# Nanobody design against restriction endonuclease subunit S

The target was restriction endonuclease subunit S from Lentilactobacillus parabuchneri.

Target sequence: MTEIKQPKLRFSGFTDPWEQRKLGDVTRIIGGGTPDSHNPQYWNGEVNWFTPTEIDGSHYVKFSKRKITKEGLKKSSAKLLPAGSVLLTSRATIGDMAIILKPSATNQGFQSIATNANISNEFIYAMEPKIKAYALKHAAGSTFLEISSHEVKNMKIPFPSYDEQSKLGDLSVTIGNLIAANQDKINQLKQLKKLLMQKIFSQEWRFKGFTDPWYTRKCQNGTFAEVR

Starting nanobody, numbered sequentially along the chain: EVQLVESGGGLVQPGGSLRLSCAASGYTDRIAGNGWYRQAPGKGREFVAAIYRSGGTNYADSVKGRFTISRDNSKNTVYLQMNSLRAEDTAVYYCAAEDDGDLDKLYWGQGTQVTVSS

Here is the predicted structure of the unmutated complex.
């Protein structure tokens, strides 16, 4: 039975209730694997192979630090994810997400989400705070914590129509682009501040209207009164 | 390769406190998470606490509220602050690190003895 929810804020023109669905019922949840690290035939190929620490808050990822060969993919538990899939870290950094720009594999620290024509990957990505909260709550293990494929598949997500998903995804992308652009500006302003303070304290630059030289006071000894 | 060295163990009275340190060296950029484990005489190694690169933490039920795991990234060092120590906390404490590339590969320290005795 699907639970029905109504959001408090909505794009105009959408009135249907959102429908609660299990993530595994509407998407494919795909784990990863690690080819034998001692077999050089499996490494330094053309297939991206992401690890959890490479998921650093960037919305999209295109290239992994390490790559595997087609043979490495075939001879391991690694699976090839289609471009547009949403990586979801399940170990090491639980609940972090990124969208892959190229077909890619991952190590075993992911339970990634391959979407379809009815489910917007950008909508799934926009749900990251809710998905991460769920993942952290349902993580378990006797060594390091992880969220299982089973728990990810059982996560209930409220889904609107594809058209509404798409508009929400577009909003998320737009806001993400603005955040990235502002981060770049912040970095540039920090560099400019550093250079300006350098120039001011070295007396190479002055604000307009301040022309007096910086000067050092010297104490003269008190013998002037004795010289006549 | 990553090497882990524990320190800070010792003899302490019940109710006392100790702070364990785990210094990491080598290719520390490969560390995805750090944890503490302990092994009492005649028992298996058991989980105590973990801290992940994201800053998230997890504790065994037996130590919640008494132990705190923390990390100083500038020193590549993980700490375990142990308060309100009890006799059942007596064990060799091991630092562990999870390899980001092969998450089934764990790095282990040599251990530091903690003894809680009147």

All structures and outcomes described here are computed predictions, plausible but untested by experiment.

## CDR2 and CDR3 side chains

The first edit, S54→N, enlarged a CDR2 serine that only grazed target T93. Predicted binding was essentially unchanged, and the starting design remained the parent. The asparagine rested against T93 and hydrogen-bonded to target D96, and binder A96 met target F144. However, binder D102 lost its contacts with target T34 and Q108, which may have offset these additions.

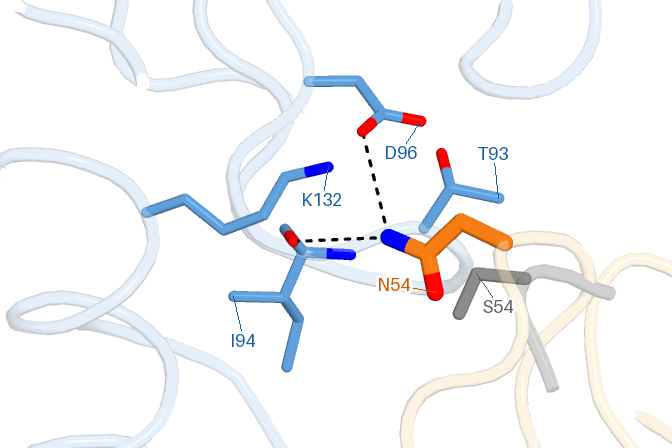
S54→N beside target T93, I94, D96 and K132, with the old side chain gray, the new one orange and target residues blue. Each close-up shows one of several predicted models, with close polar atoms joined by dashes; the text counts only contacts that most of the models share.

In CDR3, L103→H replaced a leucine that lay against target P52, R91 and Q108 and hydrogen-bonded to R91 through its backbone. The predicted loss was large, and leucine stayed. The variant could not be placed reliably on the target. A rigid, polar ring probably suited the proline and the aliphatic stems of the other target side chains poorly.

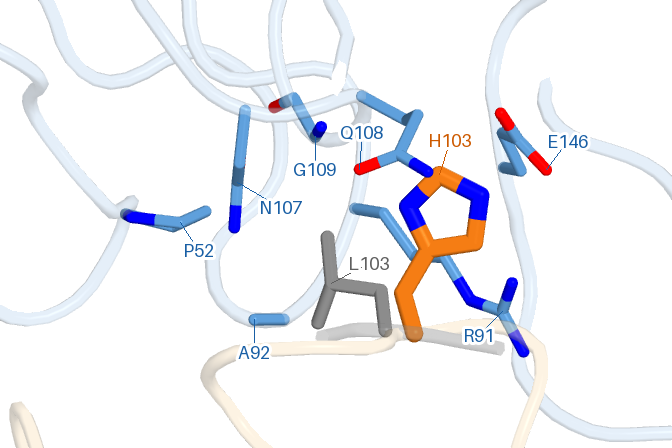
L103→H with nearby target residues, including P52, R91 and Q108.

N58→I put a branched hydrocarbon where a CDR2 asparagine touched target L145. Predicted binding was weaker, so the edit was dropped. No dependable bound structure emerged to explain why, though the position may favor a polar amide despite its hydrophobic neighbor.

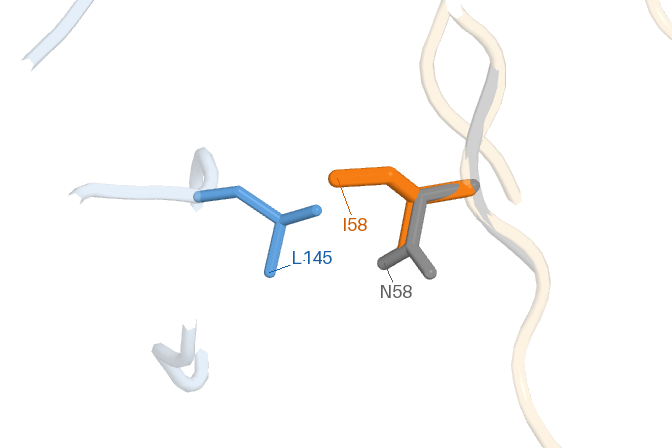
N58→I laid onto the parent's pose, next to target L145.

## CDR2 and CDR1 positions with little target contact

G56→L added a side chain at a CDR2 position with no consistent target contact. The edit was predicted to stabilize the complex, and this variant became the parent. The leucine reached L136 on a target helix, and likely helped by covering hydrophobic surface that glycine had left open.

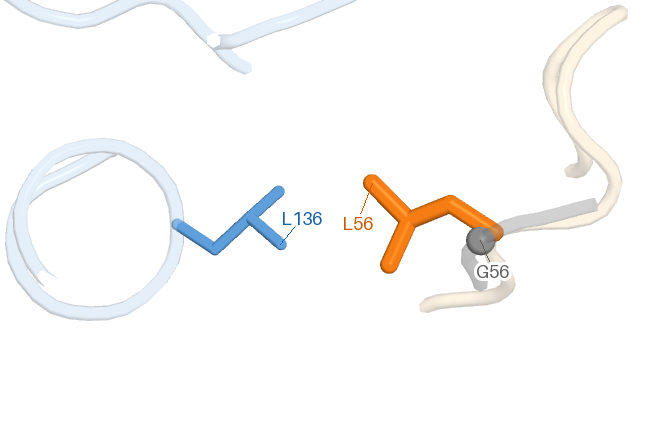
G56→L and target L136.

Binder R30, in CDR1, sat near the similarly charged target R66, and R30→H substituted a mostly neutral ring. Predicted binding hardly moved, and the parent kept arginine. Histidine removed the pairing of like charges but found no lasting partner, suggesting that the repulsion had cost little.

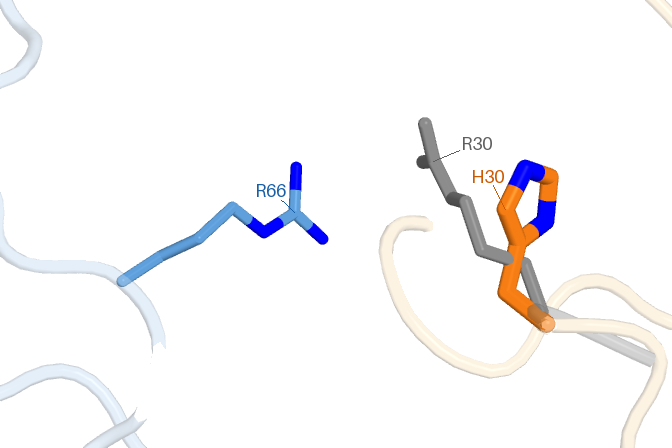
R30→H and target R66.

Also in CDR1, N34→T changed a residue that brushed target F144. The result was a predicted gain, and the edit was carried forward. Threonine touched F144 just as lightly, so the contacts did not explain the improvement.

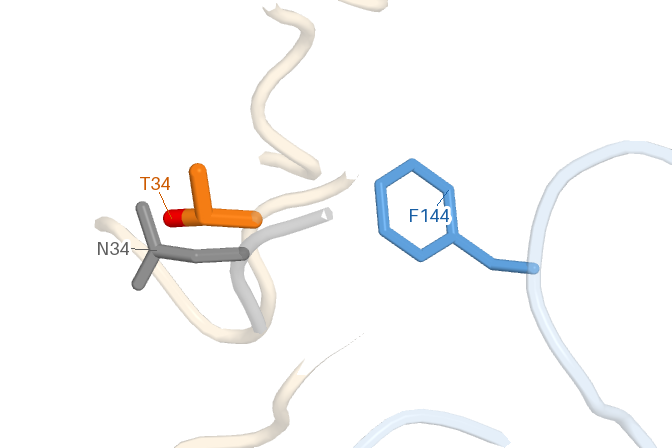
Binder edit N34→T near target F144.

## Around target Q108 and L145

D104→T removed a CDR3 carboxylate that formed a salt bridge with target R91, from a residue that also leaned on and hydrogen-bonded to target Q108. This was predicted to destabilize the complex and was not kept. Threonine made only glancing contact with Q108, and the backbone of binder G101 lost its hydrogen bond to target T34. Losing the charge opposite R91 was the likeliest cause.

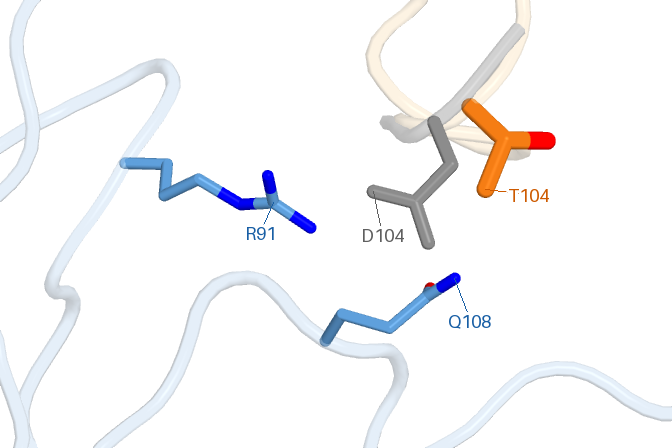
D104→T with target R91 and Q108.

Y52→F took the hydroxyl off a CDR2 tyrosine that contacted target A92, F144 and L145 and hydrogen-bonded to the L145 backbone. Predicted binding was much weaker, leaving the parent as it was. Phenylalanine still met F144 and L145 but lost A92 and the hydrogen bond.

Elsewhere, binder F47 settled against target S142 and T143, and binder N58 replaced binder Y37 in bonding to the T143 backbone. Binder L103 drew away from target Q108, as did binder L106 from T143. One reading is that a bulky aromatic ring was worth accommodating here only when it brought a hydrogen bond.

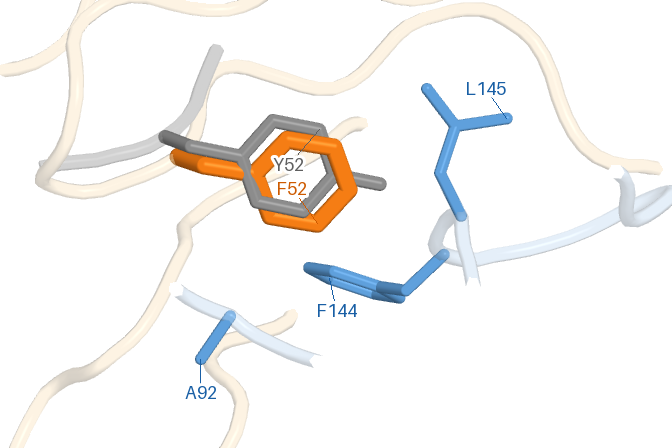
Y52→F among target A92, F144 and L145.

D102→F exchanged a CDR3 aspartate, which touched target T34 and hydrogen-bonded to target Q108, for an aromatic ring. A predicted loss followed, and aspartate was retained. The ring spread across target T34, S37 and W43, but the Q108 bond was gone. Binder G101 also lost its bond to T34, while binder L103 and D104 lost their packing against target P52 and Q108, respectively. The added surface apparently came at the expense of the loop's overall fit.

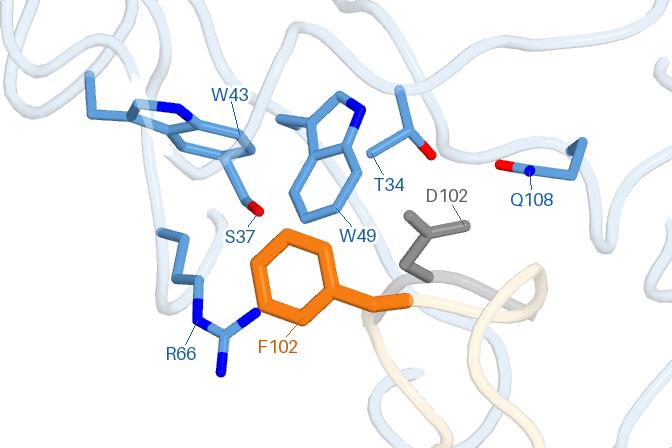
D102→F with target residues including T34, S37, W43 and Q108.

N58→L placed leucine at the CDR2 position where asparagine lay against target L145. The edit was predicted to destabilize the complex severely and was discarded. Leucine preserved the L145 contact, but binder A50 parted from target F144, and binder G101 and D102 from target T34. Together with the isoleucine variant, this suggested that hydrocarbon could not stand in for the polar amide.

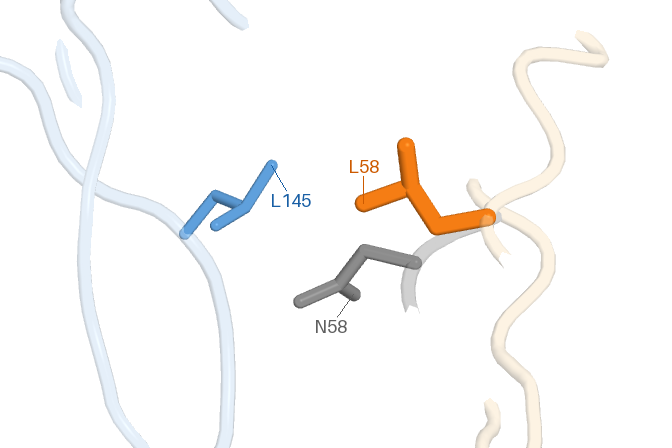
N58→L beside target L145.

## The hydrophobic surface around target F144 and L136

Y52→I put a shorter, aliphatic side chain in place of the tyrosine that touched target A92, F144 and L145 and bonded to the L145 backbone. Predicted binding was much stronger, and the variant became the parent. Isoleucine gave up L145, kept A92 and F144, and reached target I94.

Binder R53 gained a backbone-to-backbone hydrogen bond with A92, and framework F47 met target S142 and T143, while binder Y37 and L106 let go of T143. The F47 contacts had also appeared with phenylalanine, so they could hardly explain the gain alone. More likely, the compact, branched side chain fitted this patch better than either ring and let CDR2 settle against A92.

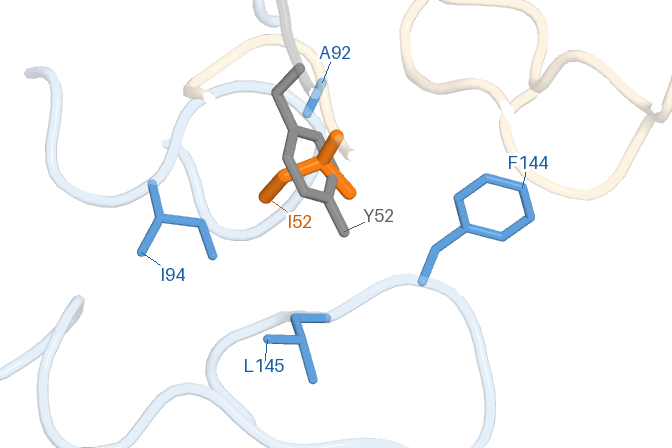
Y52→I among target A92, I94, F144 and L145.

E98→L altered a CDR3 glutamate that rested on target F144 and no longer showed its original salt bridge to target R91. Predicted binding stayed about level, so glutamate remained. Leucine also lay against F144, and binder N58 picked up a hydrogen bond to the backbone of target S142. In this parent, packing seemed to matter more than charge at position 98.

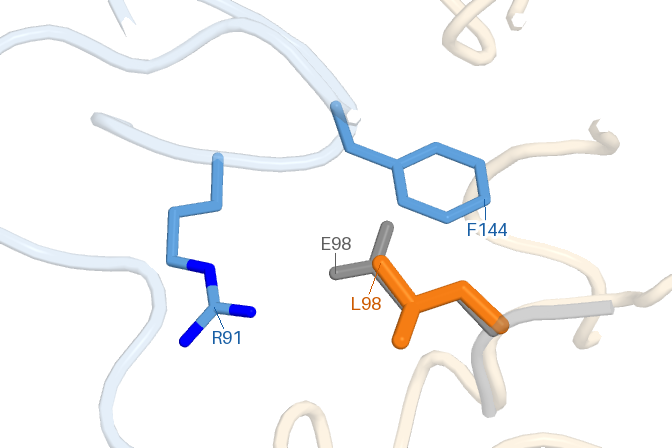
E98→L with target R91 and F144.

L56→F enlarged the CDR2 leucine, which by then touched both L136 and L145 of the target. The variant showed a predicted loss and was set aside. Phenylalanine contacted only L136, perhaps because a flat ring could not nestle between the target leucines.

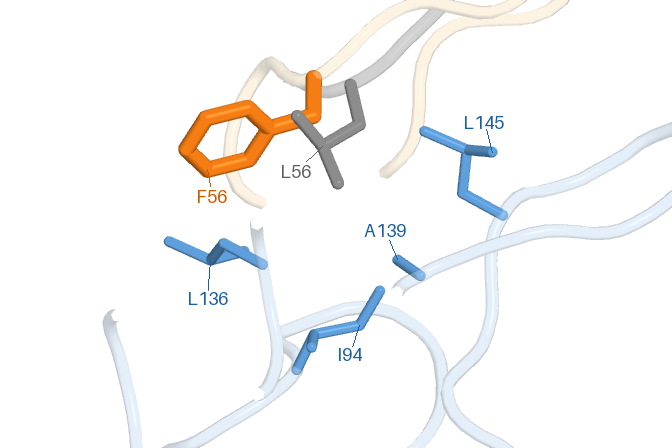
L56→F with target I94, L136, A139 and L145.

## CDR3 against target T51 to T53

D100→K reversed the charge of a CDR3 aspartate that hydrogen-bonded to target T51 and to the side chain and backbone of target T53. It also pressed against T53, and its own backbone bonded to target N107. Predicted binding was far weaker, and the edit was rejected. The bound arrangement was too uncertain to read, but a long, positive lysine presumably could not replace a short hydrogen-bond acceptor at the start of a target helix.

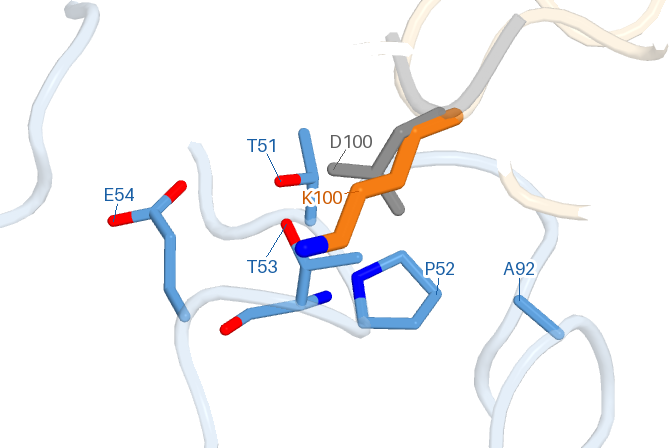
D100→K laid onto the parent's pose, with target T51, P52, T53, E54 and A92.

L103→M gave a more flexible side chain to the CDR3 position lying against target P52, R91 and Q108. There was no appreciable predicted change, and the parent was kept. Methionine preserved those contacts, reached target N107 and made a backbone hydrogen bond to R91. Given the histidine result, the site seemed to need nonpolar character while allowing some variation in shape.

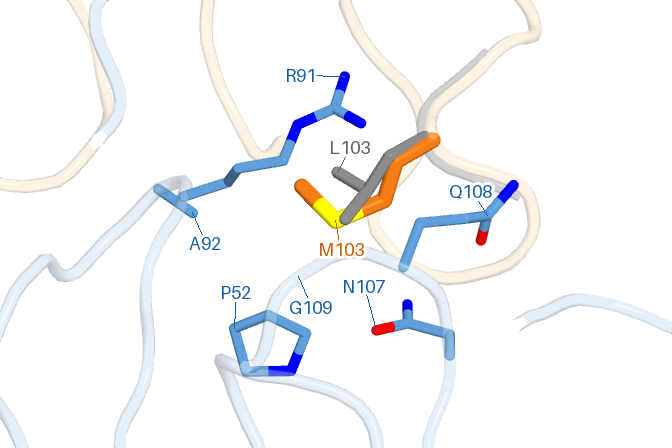
L103→M with target residues including P52, R91, N107 and Q108.

## The whole interface

The best design carried N34→T + Y52→I + G56→L. Its predicted binding was much stronger than that of the starting nanobody, and its interface was modelled with confidence.

Final sequence: EVQLVESGGGLVQPGGSLRLSCAASGYTDRIAGTGWYRQAPGKGREFVAAIIRSGLTNYADSVKGRFTISRDNSKNTVYLQMNSLRAEDTAVYYCAAEDDGDLDKLYWGQGTQVTVSS

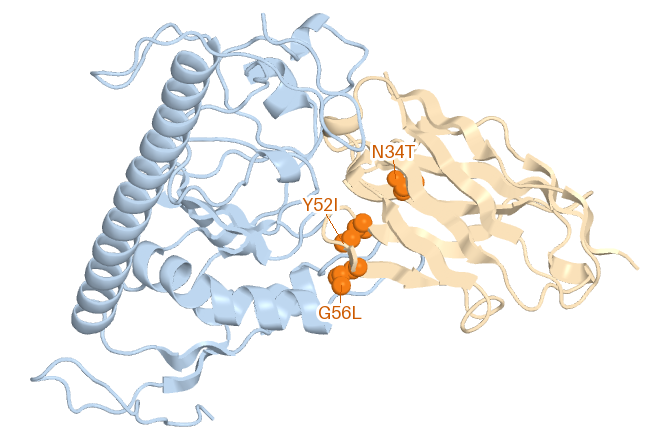
The final complex, with the target pale blue, the binder pale orange and side chains that differ from the start as orange spheres.

The predictions favored aliphatic CDR2 side chains on the target's hydrophobic surface: isoleucine at binder 52 against target A92, I94 and F144, and leucine at binder 56 against target L136 and L145. Binder 58 did best as asparagine, which in the final model bonded to the backbone of target G141 and T143. Threonine was preferred to asparagine at binder 34, for unclear reasons.

In CDR3, they favored short acidic residues around a nonpolar one. Binder D100 engaged target T51 and T53, binder D102 and D104 bonded to target Q108, and D104 also paired with target R91. Either leucine or methionine served at binder 103. Binder positions 30, 54 and 98 tolerated the edits tried without a predicted benefit.

The predictions argued against phenylalanine at binder 52, 56 or 102, branched hydrocarbons at 58, lysine at 100, histidine at 103 and threonine at 104. Overall, they favored fitting aliphatic side chains to the hydrophobic patch while leaving the CDR3 aspartates intact.